# Nanobody variants against lipoate--protein ligase

The target is lipoate--protein ligase from Candidatus Thorarchaeota, possibly a single domain of it.

Target sequence: MELLKVRFMRESSYKIPDGKLVKVKLQVSVGQIENIKILGDFFLHPEEAIQNIEEALIGAPEDENIIETRISNTLAEMEASFIGATARDIAKTIMIAWEANDL

Starting nanobody, numbered sequentially: QWQLVESGGGLVQAGGSLRLSCTASGFTFSPNYMGWYRQTAGNEREWVAFIDGDGDTIYADSVKGRFTISRDNAKNTVYLQMNSLKPEDTAVYYCAAAAVDPEQPPGRFQYWGQGTPVTVSS

Folding the sequences together gives this model.
């Protein structure tokens, strides 16, 4: 028998100054990222690195610097680069979603 | 029917200059991103320069200071001014474009031209 869990989906959009739009869909449980989707009109090369970034963020606490560091480390591991956004911009967008009311 | 057509390639001596053009047609609206890649035989395409609809640009380190990307949105055309050319700049240059959707994961360029060859002789 599977327990029914109430999950809250948090969302944010952040228009980077002179940059692109970043969007985040976030699920948080017990002060940690349970699920995340990173969207937007910026580029990531290679594109498959987005899944590695999302996976690396699972379990991250509500800490912008820790989140940014996980993103940066994954970019380095995958030899990947954002175009039109930075790891800091993504981390900021996540923090905005985390601080938003549940919808 | 989406088309990107490059022009302006050719043979040039090291230290010389070329200007590439790429015109986009068949789009319902202007692409958000346009840019240039290049490819040598047997290798993957490597990025060169990108420009967005607002005119913001980024360059690969290997071309920074020598190449300039620019855009004329009224003509749906992107340009690559290549100065101080070196033999290692020899490649087929491809124009690329993306009409990205901010409701989707970040992606790569979806539309590509046929390529324009550039040869830089020593």
């Amino acid at each position: 028998m599977e327990l029914l869990k109430v999950r809250f989906m948090r969302e944010s959009s952040y228009k980077i100054p002179d940059g692109k739009l970043v969007k985040v869909k976030l699920q948080v449980s017990v002060g940690q990222i349970e699920n995340i989707k990173i969207l937007g009109d910026f580029f990531l090369h290679p594109e498959e690195a987005i899944q590695n970034i999302e996976e690396a963020l699972i379990g991250a606490p509500e800490d912008e610097n820790i989140i940014e560091t996980r993103i940066s480390n994954t970019l380095a591991e995958m030899e990947a680069s954002f175009i039109g956004a930075t790891a800091r911009d993504i981390a900021k967008t996540i923090m905005i979603a985390w601080e938003a009311n549940d919808l | 029917q989406w088309q990107l057509v490059e022009s302006g390639g050719g043979l040039v001596q090291a230290g010389g200059s070329l200007r590439l053009s790429c015109t986009a047609s068949g789009f319902t609206f202007s692409p958000n991103y346009m840019g240039w890649y290049r490819q040598t035989a047997g290798n993957e395409r490597e990025w060169v320069a990108f420009i967005d609809g607002d005119g913001d640009t980024i360059y690969a380190d290997s071309v920074k200071g020598r190449f300039t990307i620019s855009r004329d949105n009224a003509k749906n055309t992107v340009y690559l001014q290549m100065n101080s050319l070196k033999p290692e700049d020899t490649a087929v240059y491809y124009c690329a474009a993306a009409a990205v959707d901010p409701e989707q994961p970040p992606g790569r360029f979806q539309y590509w031209g046929q390529g324009t060859p550039v040869t830089v002789s020593s």

All structures and outcomes here are computed predictions, and none has been tested by experiment.

## Candidate 1

The binder changes tyrosine 33 to valine and valine 100 to threonine. Tyr33 touches target Lys20 and Phe43 and hydrogen-bonds to the target's Asp41 backbone; Val100 contacts target Asp41 and Phe43.

Predicted affinity rises, and this candidate becomes the parent. Val33 keeps only the Phe43 contact, while Thr100 now bonds to the Asp41 backbone, which may make up for the lost tyrosine.

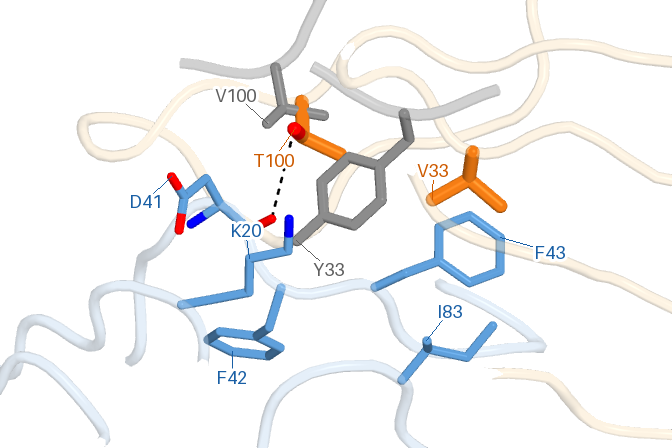
Tyrosine 33 to valine and valine 100 to threonine (old gray, new orange) near target Lys20, Asp41 and Phe43 (blue). Each close-up shows one of several predicted models, with close polar atoms joined by dashes; the text follows the consensus of the predictions, so the two can differ.

## Candidate 2

The replacements are valine 33 to leucine and isoleucine 58 to valine, at positions touching target Phe43 and Ile83 respectively.

A weaker binder is expected. Leu33 still meets Phe43, but binder Phe50 and Phe109 lose it, and Val58 has no stable contact. Leucine may crowd the neighboring rings.

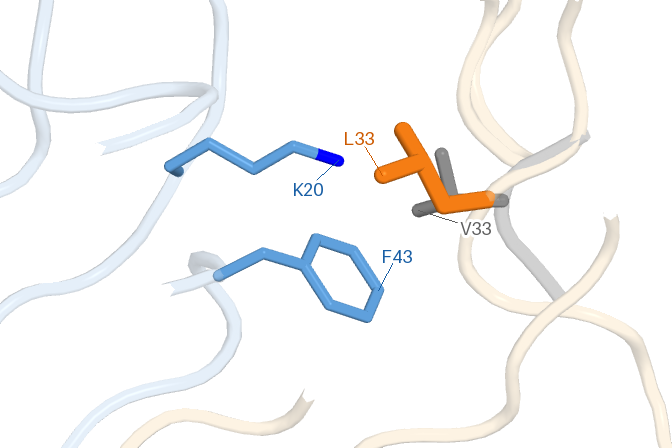
Valine 33 to leucine near target Lys20 and Phe43, with the parent overlaid on the new pose.

## Candidate 3

Proline 105 to tryptophan accompanies arginine 108 to glutamate. The proline rests on target Leu39, the arginine on target Glu47.

Predicted affinity falls sharply, and no reliable binding pose emerges. Lost loop rigidity or repulsion from Glu47 could be responsible.

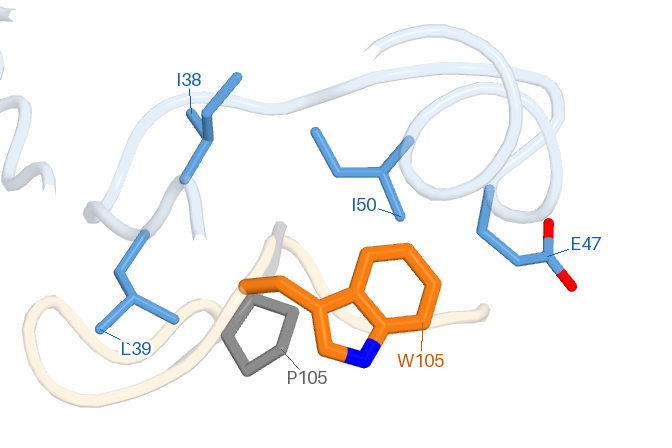
Proline 105 to tryptophan near target Leu39 and Ile50.

## Candidate 4

This candidate changes aspartate 52 to arginine and phenylalanine 109 to tryptophan. In the parent, these contact target Ile83 and Phe43 respectively.

It is expected to bind far more weakly, and its placement is uncertain. Either larger side chain may be hard to accommodate.

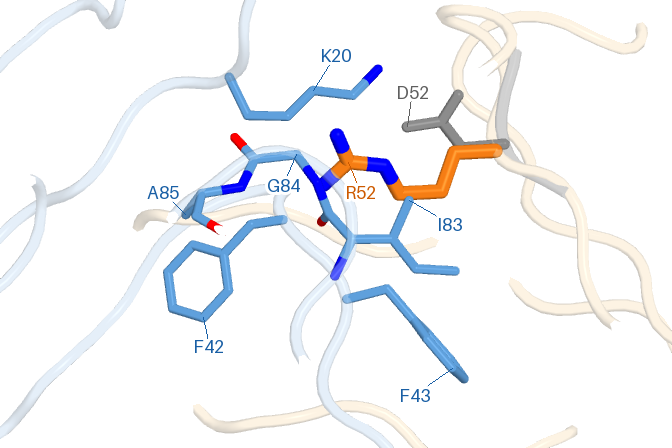
Aspartate 52 to arginine, overlaid on the parent's pose, near target Lys20 and Ile83.

## Candidate 5

Threonine 100 to valine comes with proline 102 to glutamate. Both original residues touch target Asp41; Pro102 also meets target Leu21 and shares a backbone hydrogen bond with target Gly40.

Predicted affinity drops steeply, leaving no dependable pose. Valine lacks threonine's hydroxyl, and glutamate may repel Asp41.

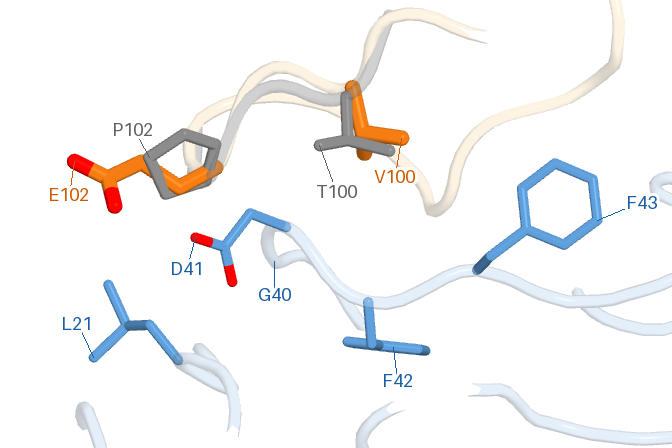
Threonine 100 to valine and proline 102 to glutamate near target Gly40 and Asp41.

## Candidate 6

Aspartate 52 to serine and proline 105 to leucine alter residues lying against target Ile83 and Leu39 respectively.

A much weaker binder is predicted, with no trustworthy placement. As in candidate 3, removing Pro105 may loosen CDR3, the binder's long loop.

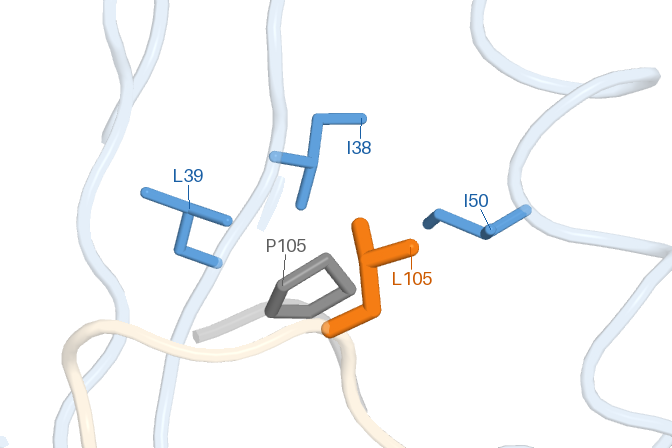
Proline 105 to leucine near target Ile38, Leu39 and Ile50.

## Candidate 7

The replacements are proline 31 to leucine and alanine 99 to arginine. Neither original residue consistently touches the target.

Predicted affinity rises, and both are carried forward in the new parent. Neither new residue makes a stable contact, while binder Thr100 loses its hydrogen bond and Pro102 leaves target Leu21. The contacts do not explain the gain.

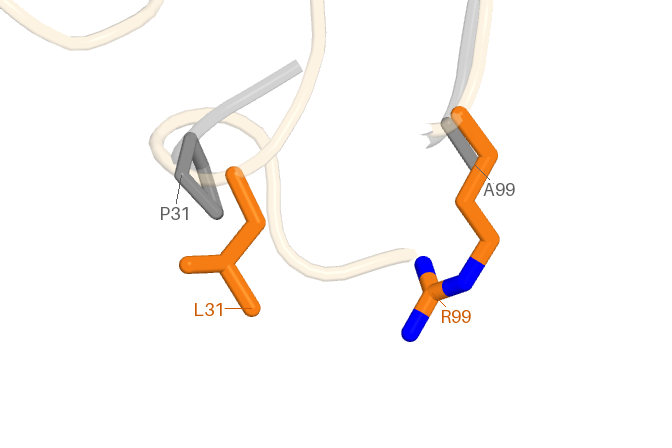
Proline 31 to leucine and alanine 99 to arginine, with no target residue near enough to draw.

## Candidate 8

Aspartate 52 to leucine is paired with threonine 100 to tyrosine. Asp52 touches target Ile83, and Thr100 target Asp41.

Expected binding is much weaker. Both contacts persist, and Leu52 adds target Lys20. A hydrophobic side chain may suit that lysine less than an acidic one.

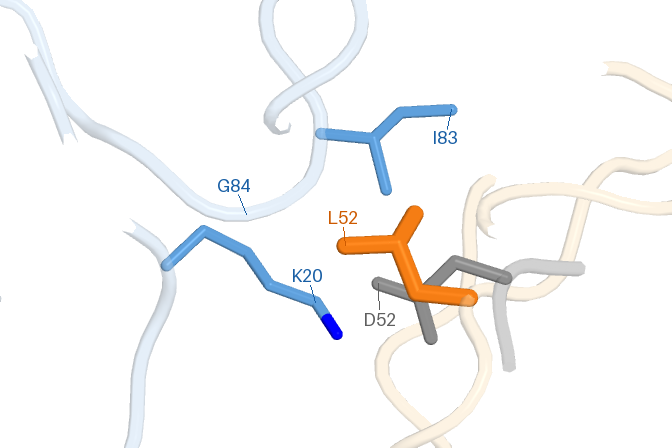
Aspartate 52 to leucine near target Lys20 and Ile83.

## Candidate 9

The binder changes aspartate 101 to serine and proline 102 to glutamate. Asp101 grazes target Gly40 and Asp41; Pro102 bonds to the former's backbone and rests on the latter.

Predicted affinity falls a long way. Glu102 reaches target Leu21 but loses the backbone bond and puts its negative charge beside Asp41, a likely source of repulsion.

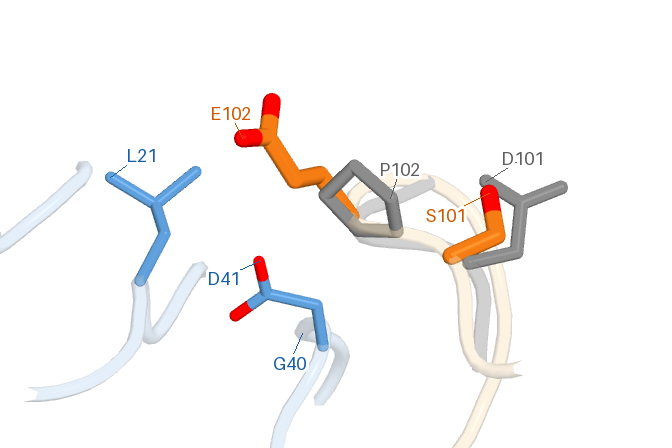
Aspartate 101 to serine and proline 102 to glutamate near target Leu21, Gly40 and Asp41.

## Candidate 10

Isoleucine 58 to alanine and phenylalanine 109 to arginine replace the partners of target Ile83 and Phe43 respectively.

This is expected to be a far weaker binder. Ala58 still meets Ile83, but Arg109 finds no lasting contact, and binder Asp54 loses its salt bridge to target Lys20. Lost aromatic packing probably contributes.

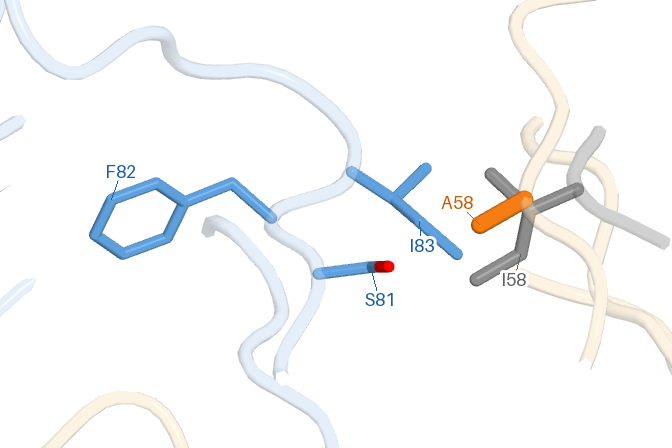
Isoleucine 58 to alanine near target Ser81, Phe82 and Ile83.

## Candidate 11

Valine 33 to tyrosine accompanies glycine 107 to aspartate. Val33 sits against target Phe43, while Gly107 brushes target Phe43, Leu44 and Glu47.

The fall in predicted affinity is large. Tyr33 keeps Phe43 and adds target Ile83, and Asp107 makes only glancing contacts. Bulk at position 33 may hurt, though the contacts show no clear cause.

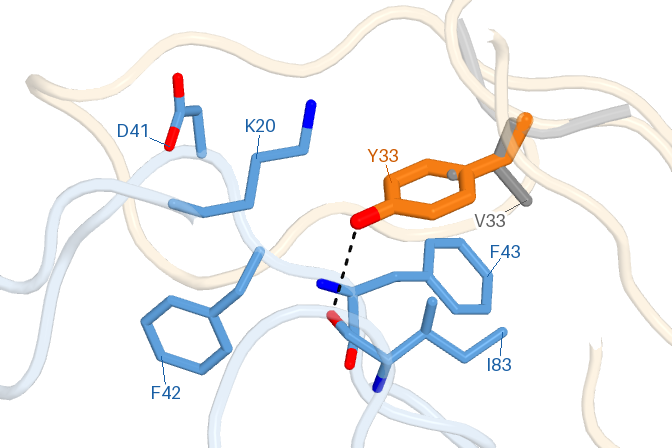
Valine 33 to tyrosine near target Phe43 and Ile83.

## Candidate 12

This candidate changes threonine 100 to asparagine and proline 102 to tryptophan. Both parent residues contact target Asp41, and Pro102 bonds to the target's Gly40 backbone.

Modelled binding weakens greatly, and the pose becomes uncertain. Tryptophan may be too large for this stretch of loop.

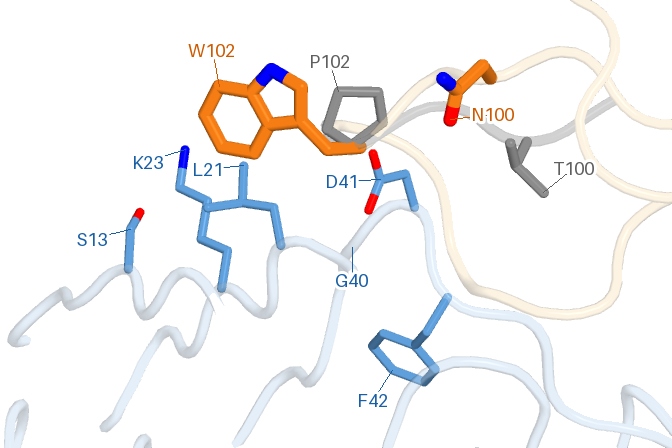
Threonine 100 to asparagine and proline 102 to tryptophan near target Leu21, Gly40 and Asp41.

## Candidate 13

Aspartate 52 to isoleucine comes with glycine 107 to asparagine. Asp52 lies against target Ile83; Gly107 skims target Phe43, Leu44 and Glu47.

Predicted affinity falls sharply. Ile52 retains Ile83 and Asn107 stays peripheral, but the salt bridge from binder Asp54 to target Lys20 disappears, which may account for some of the loss.

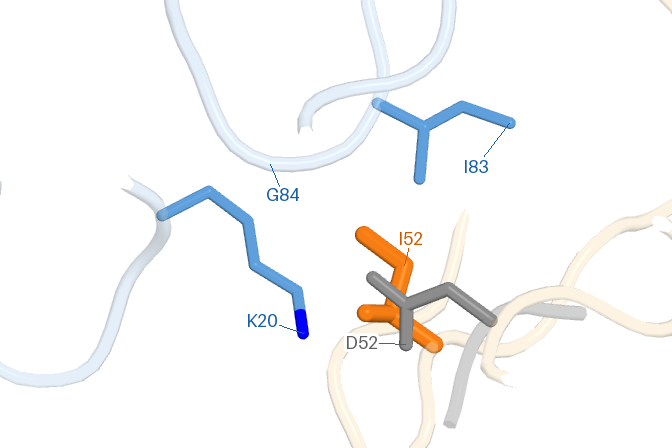
Aspartate 52 to isoleucine near target Lys20 and Ile83.

## Candidate 14

The replacements are aspartate 56 to tyrosine and glutamate 103 to tryptophan. Asp56 lightly touches target Ile83, and Glu103 forms a salt bridge with target Lys23.

A much weaker binder is expected. Tyr56 meets target Asp18 and Gly19, hydrogen-bonding to the Asp18 backbone. Trp103 still touches Lys23 but cannot pair with its charge, a loss that may outweigh the new contacts.

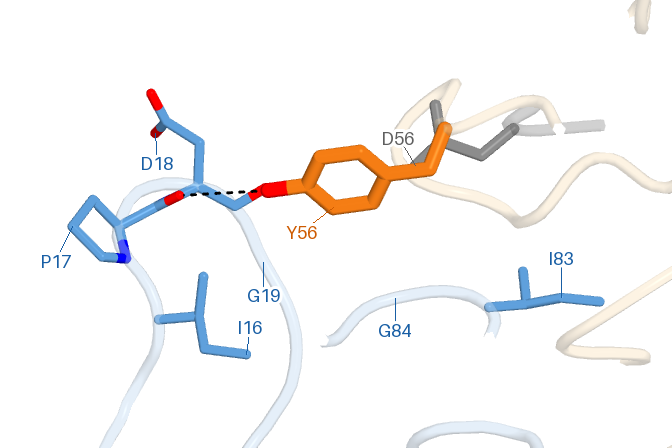
Aspartate 56 to tyrosine near target Asp18, Gly19 and Ile83.

## Candidate 15

Asparagine 32 to tyrosine is paired with glycine 107 to glutamate. Asn32 has no stable target contact, and Gly107 grazes target Phe43, Leu44 and Glu47.

The candidate is expected to be a stronger binder and becomes the parent. Tyr32 makes no lasting contact, Glu107 only brushes Glu47, and binder Pro102 loses its bond to target Gly40. These changes leave the gain unexplained.

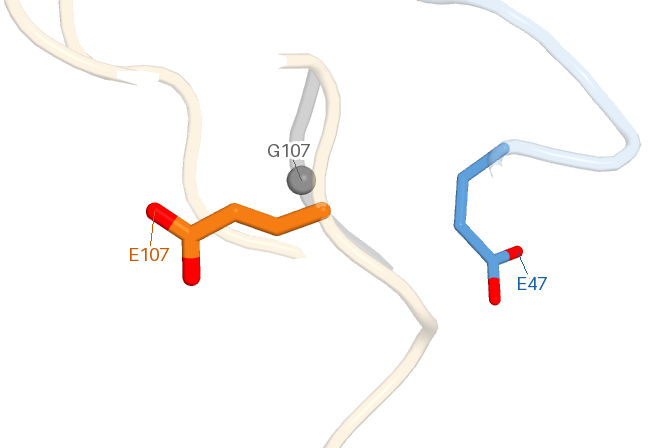
Glycine 107 to glutamate near target Glu47.

## Candidate 16

The binder changes valine 33 to phenylalanine and phenylalanine 50 to histidine. Both original residues touch target Phe43, and Phe50 also meets target His45.

Predicted affinity drops steeply, with no reliable pose. A ring at 33 may crowd this patch, while histidine makes it more polar.

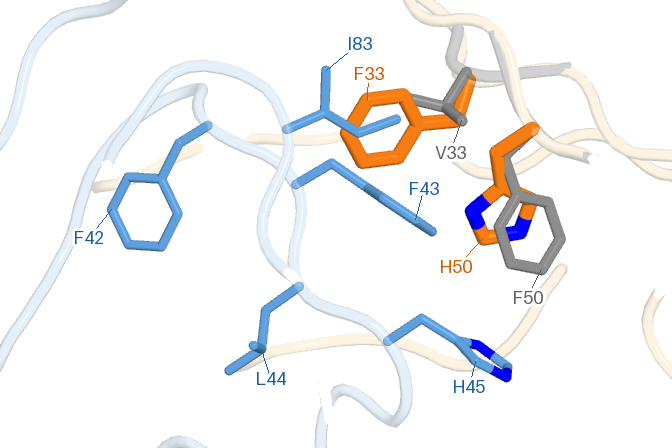
Valine 33 to phenylalanine and phenylalanine 50 to histidine, overlaid on the parent's pose, near target Phe43 and His45.

## Candidate 17

Proline 102 to glutamate accompanies glutamine 104 to glutamate. Pro102 contacts target Asp41, and Gln104 shares a backbone hydrogen bond with target Gly40.

Predicted affinity falls. Both glutamates bond to Gly40 through their backbones, but Glu102 again sits near Asp41, so repulsion is a plausible cause.

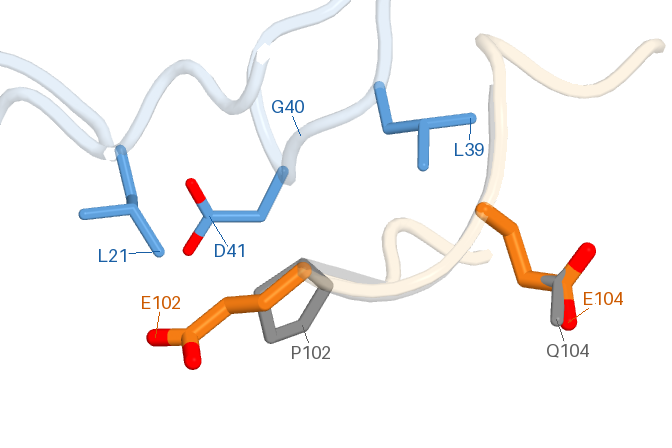
Proline 102 to glutamate and glutamine 104 to glutamate near target Gly40 and Asp41.

## Candidate 18

Phenylalanine 50 to serine comes with isoleucine 58 to threonine. Phe50 rests on target Phe43 and His45, and Ile58 on target Ile83.

Far weaker binding is predicted, and the binder cannot be placed with confidence. Smaller polar residues probably cover this largely hydrophobic surface poorly.

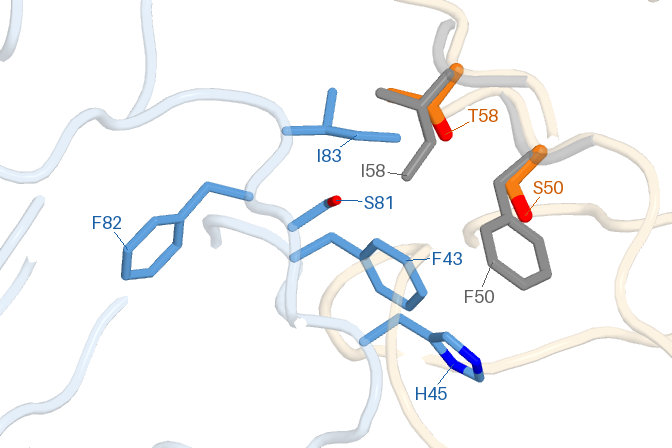
Phenylalanine 50 to serine and isoleucine 58 to threonine, overlaid on the parent's pose, near target Phe43, His45 and Ile83.

## Candidate 19

Aspartate 52 to leucine and phenylalanine 109 to tyrosine change residues touching target Ile83 and Phe43 respectively.

Predicted affinity falls greatly, and no dependable pose remains. The lost charge, or a hydroxyl added to a nonpolar contact, could be the cause.

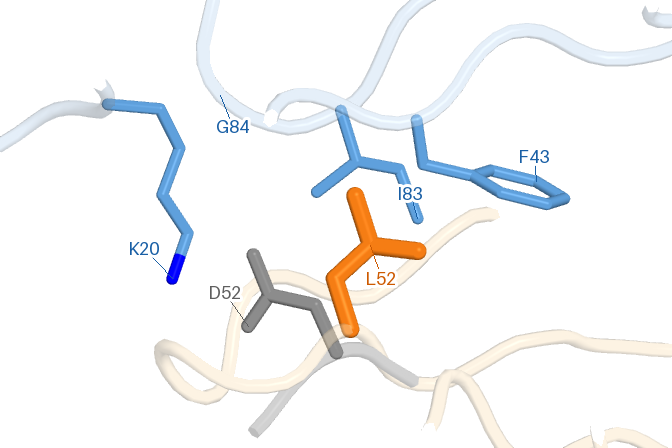
Aspartate 52 to leucine, overlaid on the parent's pose, near target Lys20 and Ile83.

## Final design and what the predictions favor

Candidate 15 ranks best and is expected to be a far stronger binder than the start. It carries Leu31, Tyr32, Val33, Arg99, Thr100 and Glu107, and its interface is predicted with confidence.

Final sequence: QWQLVESGGGLVQAGGSLRLSCTASGFTFSLYVMGWYRQTAGNEREWVAFIDGDGDTIYADSVKGRFTISRDNAKNTVYLQMNSLKPEDTAVYYCAAARTDPEQPPERFQYWGQGTPVTVSS

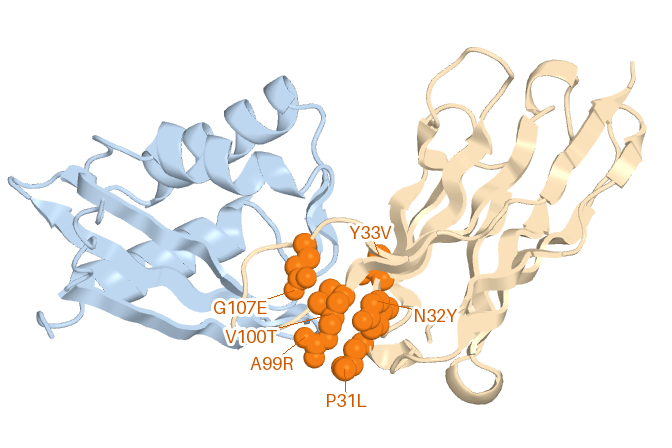
The final complex, with the target pale blue, the binder pale orange and side chains that differ from the start as orange spheres.

Because replacements come in pairs, preferences at single positions are inferences. The predictions favor hydrophobic cover for target Phe43, His45 and Ile83, supplied by the binder's compact Val33, aromatic Trp47, Phe50 and Phe109, and aliphatic Ile58. They also favor aspartate at binder position 52, and acids at 54 and 103 to pair with target Lys20 and Lys23.

In CDR3, the favored arrangement puts Thr100 and Pro102 against target Asp41, the Gln104 backbone against target Gly40, and Arg108 against target Glu47. Pro105 covers target Leu39, and Pro106 covers target Phe42, Leu44 and Ile50.

The predictions argue against enlarging binder residue 33, making 50 or 58 small and polar, placing an acid at 102, or replacing Asp52, Glu103, Pro105 or Phe109.